# Reading the interface: a minibinder against a colicin D immunity domain

The surface this binder covers is mostly helical, with a nonpolar patch running out to an adjoining loop and a stretch of charged side chains alongside. It belongs to a colicin D immunity protein domain-containing protein from an unclassified Curtobacterium. The binder, 81 residues long, meets it with its second and third helices.

Target sequence: MIDDGTRARGNIAHAQRLILLLQSGATSFRVFCSEIENSLRELDGYFDAHGSLIDSWEYFETVNALMLESEAFRPDVRTVEQHVNRLRENLMRLSETSSGE

Starting binder: DIIKKAKAKAEKIAKEKDLSAEELLEVLLELSQEFKKEIQSESDIDSDELFDEMKSFREFMAKYILKLKKRNKKKKKKKKQ

The predicted pose of the binder on its target:
């Protein structure tokens, strides 16, 4: 059985990898949002502790919802990039917190 | 109910101006945050239930607000003629 600390670190690492794939162009934004959701649901308590920093994930989900309903909808690339960087920083903080296990 | 309030707010905002892509996003983010606060205050919702409710809300409201934008574009086009 995988304990809670190991599971959290695994989900953090997976989310970090998805960010690298998105930034390198190896995955689409739609796939990124879908794949990262599973990791974020497992990390829910950690994101709630960083409430204002969860805004990046809610931003991505909101962008994704609009893109799914409108082929023409495109968010501002710089704003997307800012939120990707913020999520990466939040994941780094969560990694530091979970390592005490 | 909570959904009715969100639809009314979206209608009011969309009626006042033609929303840019960034404005659509900002409106949907705001409505989502308001919905989240209300559902958490009215129920003892756990995190998995909250994820599902927020996903459903975003899907519904994205459809709704884009429909409003399209309808209001048609009204502005007719008004200019």
């Amino acid at each position: 059985m995988i304990d809670d600390g190991t599971r959290a670190r695994g989900n953090i690492a997976h989310a970090q990898r998805l960010i690298l794939l998105l930034q390198s162009g190896a995955t689409s934004f739609r796939v990124f949002c879908s794949e990262i959701e599973n990791s974020l649901r497992e990390l829910d308590g950690y994101f709630d502790a960083h409430g204002s920093l969860i805004d990046s994930w809610e931003y991505f989900e909101t962008v994704n919802a609009l893109m799914l309903e409108s082929e023409a909808f495109r968010p501002d690339v710089r704003t997307v990039e800012q939120h990707v960087n913020r999520l990466r920083e939040n994941l780094m903080r969560l990694s530091e917190t979970s390592s005490g296990e | 109910d909570i959904i009715k309030k969100a639809k009314a707010k979206a209608e009011k905002i969309a009626k006042e101006k033609d929303l840019s892509a960034e404005e659509l996003l900002e409106v949907l983010l705001e409505l989502s945050q308001e919905f989240k606060k209300e559902i958490q205050s009215e129920s003892d919702i756990d995190s998995d239930e909250l994820f599902d409710e927020m996903k459903s809300f975003r899907e519904f409201m994205a459809k709704y607000i884009l429909k409003l934008k399209k309808r209001n574009k048609k009204k502005k086009k007719k008004k200019k003629q």

Every structure and binding effect described here is inferred by computation, and none has been observed experimentally. Each mutant is compared with the working design, the best binder so far, and mutations always refer to the binder.

## 1. R58K+A62D+K63Q

Bottom line on R58K+A62D+K63Q: much poorer predicted binding. Originally, binder R58 lies against target E61, A62 against target A65 and L66, and K63 against target E69. The mutant cannot be placed reliably. An aspartate facing nonpolar residues is a plausible cause, but the mutations are not separated. The starting binder remains the working design.

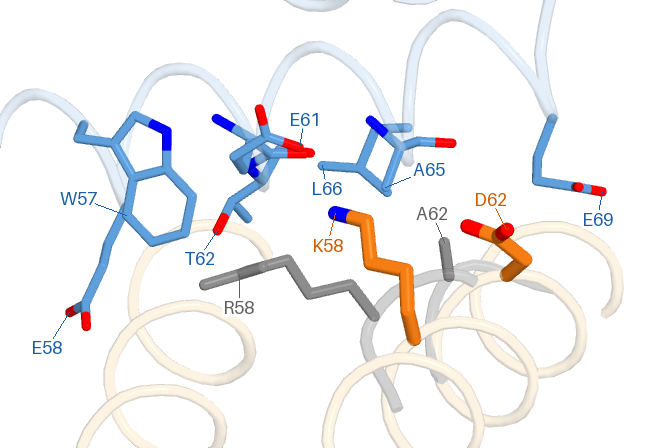
R58K and A62D overlaid on the earlier pose near target E61, A65 and L66, with old side chains gray, new ones orange and target residues blue. Each close-up shows one of several predicted models, with close polar atoms joined by dashes; the discussion ignores those that don't recur across predictions.

## 2. L28M+L29M+Q33R

Here L28M+L29M+Q33R is examined. Predicted binding is essentially unaffected. Binder M28 keeps leucine's contacts with target T62 and L66, while M29 keeps target Y59 and T62 and adds E58. At binder position 33, a hydrogen bond to target E58 becomes a salt bridge. Elsewhere, binder L24 gains contacts and S47 loses its hydrogen bond. Flexible, nonpolar methionine seems an adequate substitute, but the set is not adopted.

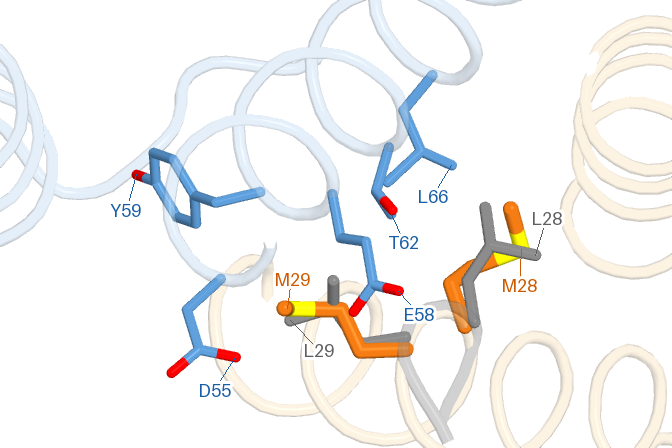
L28M and L29M beside target E58, Y59, T62 and L66.

## 3. E42T

When introduced into this binder, E42T has no appreciable effect on predicted binding. Neither side chain holds a lasting contact with the target, which probably explains the indifference. E42 stays.

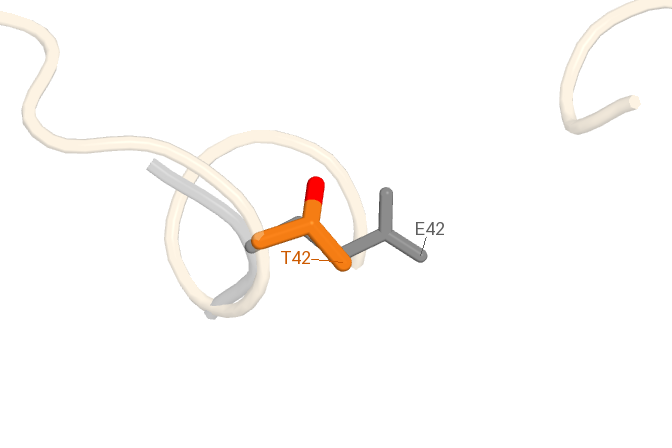
E42T, with no target residue near enough to draw.

## 4. L28S

Expected effect on affinity, L28S: detrimental. Binder L28 rests against target T62 and L66, whereas small, polar serine only grazes them. Since methionine kept these contacts in mutant 2, the position appears to need nonpolar reach. L28 is retained.

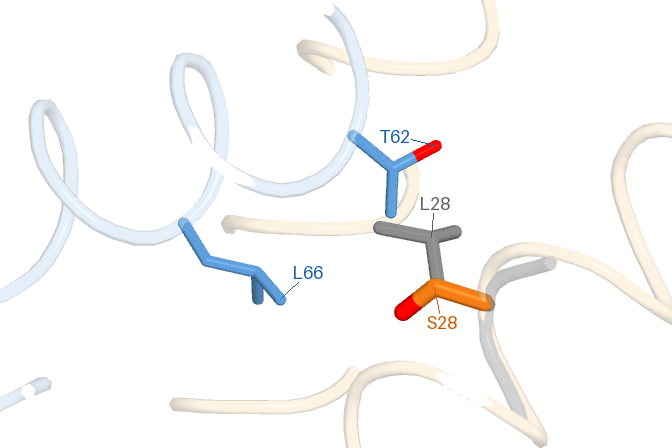
L28S opposite target T62 and L66.

## 5. L25F+L28F+F51L

Status of L25F+L28F+F51L: predicted affinity greatly diminished versus the working design. Binder L25 normally nestles among target Y59, T62, V63 and L66, with L28 next to it, while F51 covers target R41, D44 and W57. No dependable complex emerges for the mutant. The new rings may crowd each other, or leucine may underfill position 51. The set is dropped.

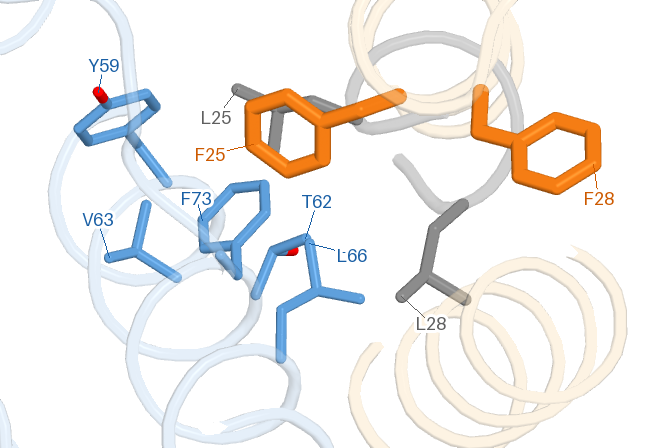
L25F and L28F near target Y59, T62, V63, L66 and F73.

## 6. L25R+L28E+K63Q

Bottom line on L25R+L28E+K63Q: far weaker binding is predicted. Charged residues replace the leucines covering the patch around target T62 and L66, and the lysine beside target E69 is removed. The binding mode becomes uncertain. Burying charges means stripping away their water, a likely cost here, though K63Q may contribute. None is kept.

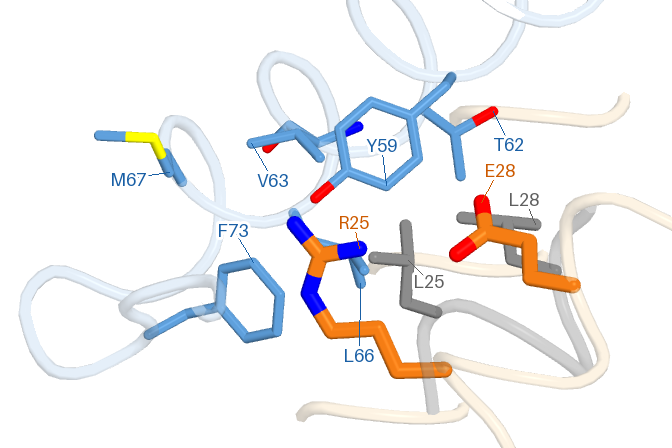
L25R and L28E overlaid on the earlier pose near target Y59, T62, V63 and L66.

## 7. D18P

Here D18P is examined. Modelled binding stays about the same. This binder loop position makes no persistent target contact as either residue, and the loop apparently accommodates proline's restricted backbone. D18 stays.

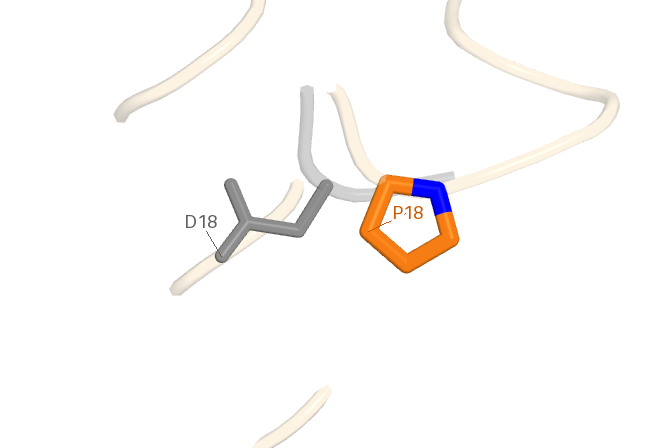
D18P, with no target residue within drawing range.

## 8. F51Y

When introduced into this binder, F51Y leaves predicted binding roughly unchanged. Tyrosine still meets target R41 and W57 but exchanges D44 for E37. Hydrogen bonds from binder S47 to target D44 and from the backbone of binder D48 to target R41 disappear. Preserving the aromatic ring may be what matters most. F51 is retained.

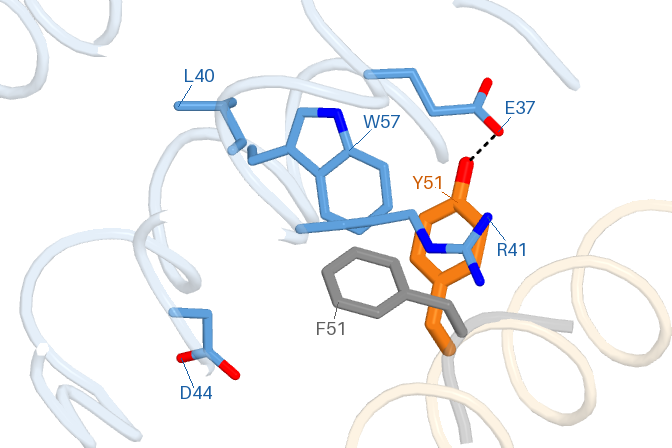
F51Y among target E37, R41, D44 and W57.

## 9. L29W+D52Y+R58K

Expected effect on affinity, L29W+D52Y+R58K: strongly detrimental. Bulky W29 touches target E58 in place of Y59 and T62. Binder Y52 forfeits aspartate's salt bridge to target R41, and the hydrogen bonds of binder S47 and D48 are lost too. K58 stays against target E61 and adds hydrogen bonds to target T62 and the E58 backbone. The losses seem to outweigh these gains, and the set is discarded.

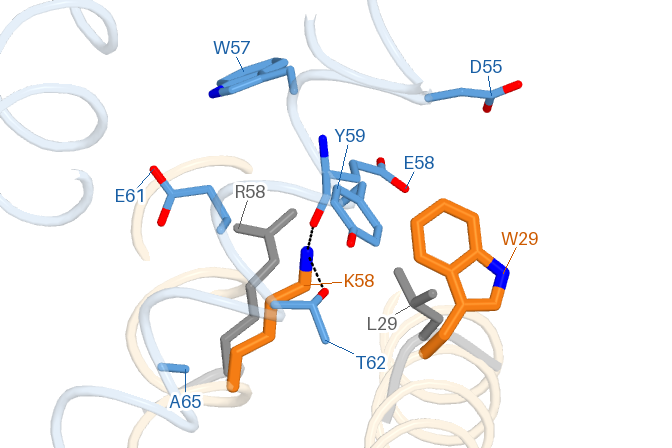
L29W and R58K near target E58, Y59, E61 and T62.

## 10. L25A+S47E+K55Y

Status of L25A+S47E+K55Y: computed affinity falls far below that of the working design. No trustworthy placement is found, so any explanation rests on the old contacts. Alanine probably leaves a gap where binder L25 met the nonpolar patch, glutamate puts a like charge near target D44, and tyrosine cannot reproduce the salt bridge from binder K55 to target E37. All are discarded.

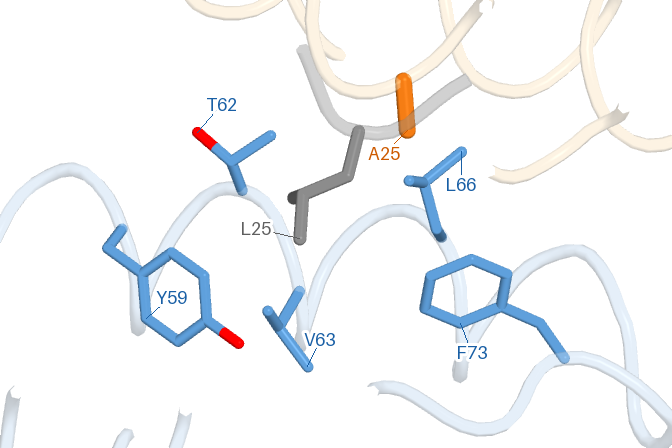
L25A overlaid on the earlier pose by target Y59, T62, V63 and L66.

## 11. S47D

Bottom line on S47D: predicted binding essentially unaffected. Serine's hydrogen bond to target D44 disappears, and aspartate finds no regular partner. Binder F51 gains contact with target E37, while E22 loses its hydrogen bond to the backbone of target D76. These bonds appear dispensable, but with no gain, S47 stays.

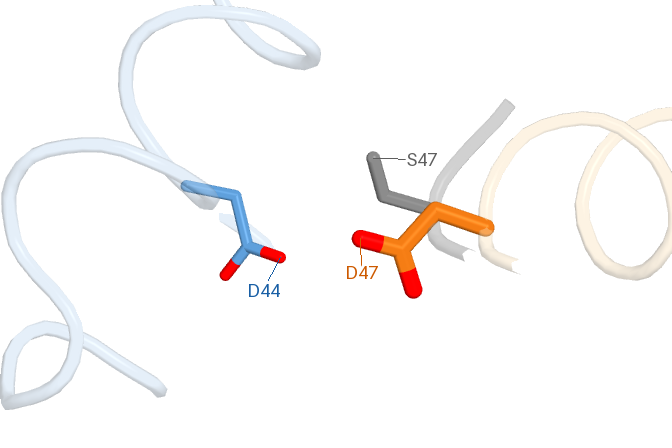
S47D beside target D44.

## 12. E22D+L25T+R71I

Here E22D+L25T+R71I is examined. Computed binding changes little. The shorter D22 loses the backbone hydrogen bond to target D76 yet remains near its negative charge. T25 keeps target Y59 and T62 but gives up V63 and L66, and binder position 71 stays out of contact. Binder L24 picks up target F73, perhaps compensating, while L29 shifts to target E58. Position 25 can thus accept a smaller residue in this combination, which is not adopted.

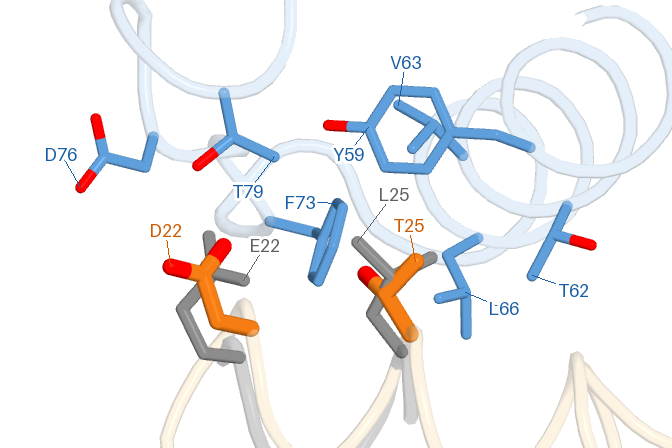
E22D and L25T near target Y59, T62, V63 and D76.

## 13. Q33N+D48Y+K55R

When introduced into this binder, Q33N+D48Y+K55R impairs predicted binding. The shorter N33 no longer hydrogen-bonds to target E58. Y48 merely leans against target R41, where aspartate made a salt bridge and a backbone hydrogen bond. R55 preserves the salt bridge to target E37, so suspicion falls on the other mutations. The set is dropped.

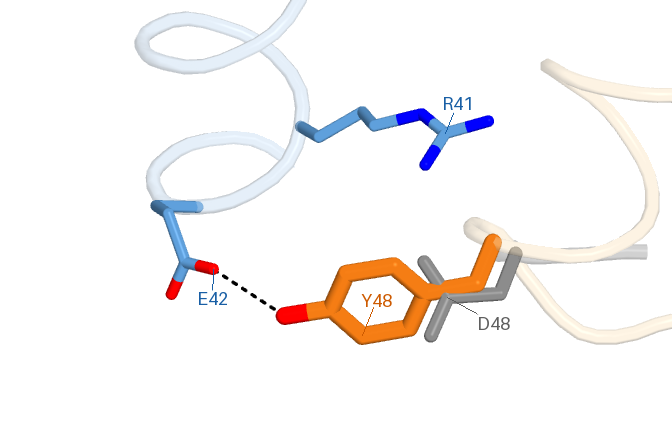
D48Y next to target R41 and E42.

## 14. L25I

Expected effect on affinity, L25I: beneficial. Isoleucine keeps target Y59 and V63 but trades T62 and L66 for F73 and P75 in the target's loop. Binder L24 also meets target F73, and L29 adds target E58. Isoleucine branches nearer the backbone than leucine, and this shape, without threonine's polar hydroxyl, may better suit the loop end of the patch. This mutant becomes the working design.

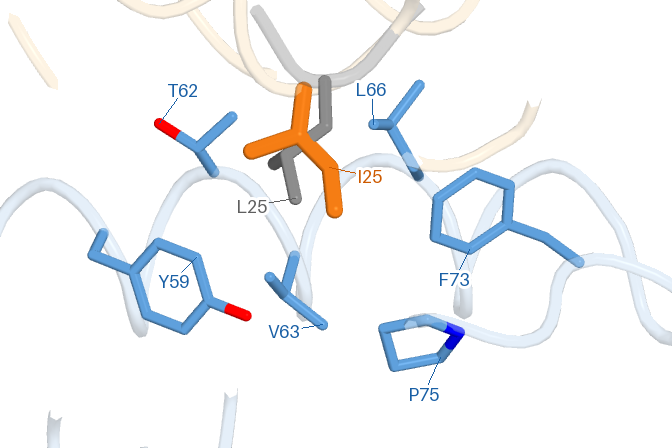
L25I among target Y59, V63, F73 and P75.

## 15. R58H+A62L+L66M

Status of R58H+A62L+L66M: predicted affinity sharply diminished versus the working design. The binder shifts on the target. H58 keeps target E61 and adds hydrogen bonds to T62, but L62 loses target A65, and M66 loses leucine's contacts with target L66 and E69. Binder L24 also leaves target F73. Extra bulk at position 62 may push the helix out of place, though this is not tested alone. The working design keeps only L25I.

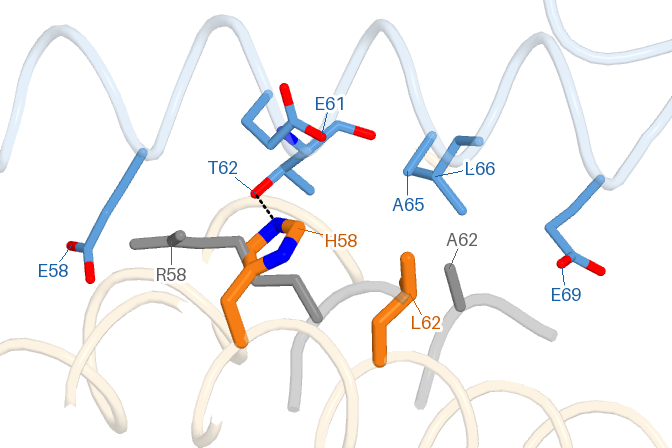
R58H and A62L facing target E61, T62, A65 and L66.

## 16. A8K+A14M+L66I

Bottom line on A8K+A14M+L66I: improved predicted binding. Binder I66 keeps target L66 and E69 and restores a contact with S70 that the starting binder had, while I25 loses target P75. Positions 8 and 14, in the binder's first helix, have no sustained target contact before or after. A better fit at position 66 is plausible, but effects on the binder's fold cannot be excluded. All three join L25I in the working design.

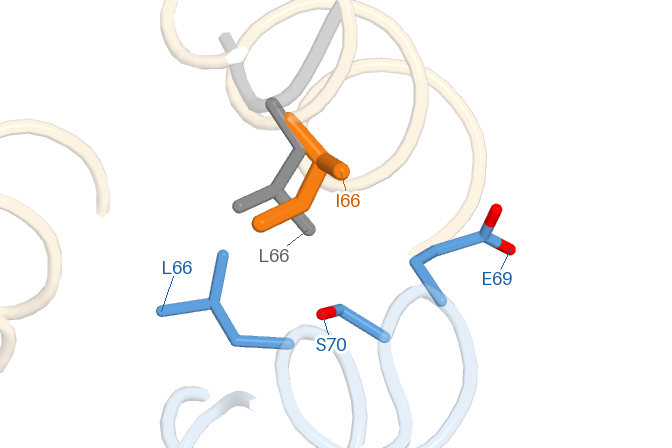
L66I against target L66, E69 and S70.

## 17. L29M

Here L29M is examined. Predicted binding is about level with the working design. Methionine keeps target Y59 and T62 but lets go of E58. As in mutant 2, it seems an acceptable nonpolar replacement with no advantage, so L29 stays.

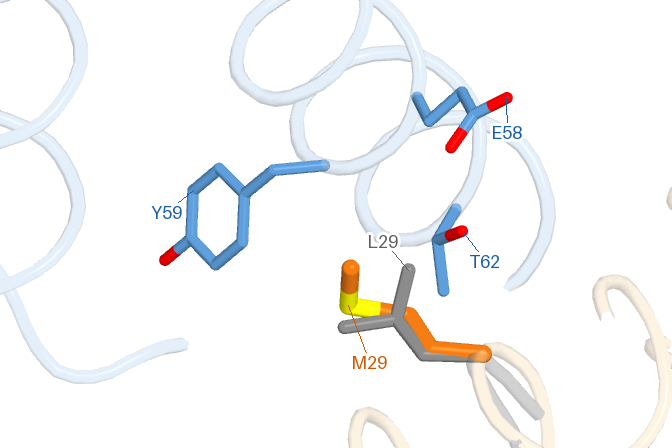
L29M beside target E58, Y59 and T62.

## What this target wants from a binder

The best design is mutant 16, carrying A8K+A14M+L25I+L66I. Its interface is modelled with confidence, and it is predicted to bind better than the starting binder.

Final binder: DIIKKAKKKAEKIMKEKDLSAEELIEVLLELSQEFKKEIQSESDIDSDELFDEMKSFREFMAKYIIKLKKRNKKKKKKKKQ

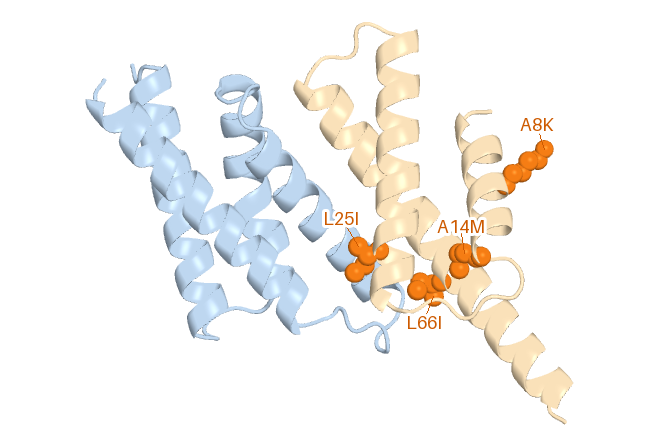
The final complex, with the target pale blue, the binder pale orange and side chains that differ from the start as orange spheres.

The predictions favor medium-sized nonpolar side chains over target Y59, T62, V63, L66 and F73. Isoleucine is preferred at binder position 25, supported by A21 and L24 against target F73, and leucine or methionine serves at 28 and 29. On the binder's third helix, they favor a small alanine at 62 and isoleucine at 66, although both preferences come from combined mutations.

On the charged stretch, the favored designs keep an aromatic ring at binder position 51 against target R41 and W57. They also match charges: binder D48 and D52 with target R41, binder K55 with target E37, and binder K36 with target E58.

The predictions argue against a small polar residue at binder position 28. Less certainly, they discourage charges or large rings on the nonpolar patch, a larger residue at 62, and removing the aspartates that hold target R41. An added hydrogen bond or salt bridge is no assurance of better predicted binding, so judge it together with the packing around it.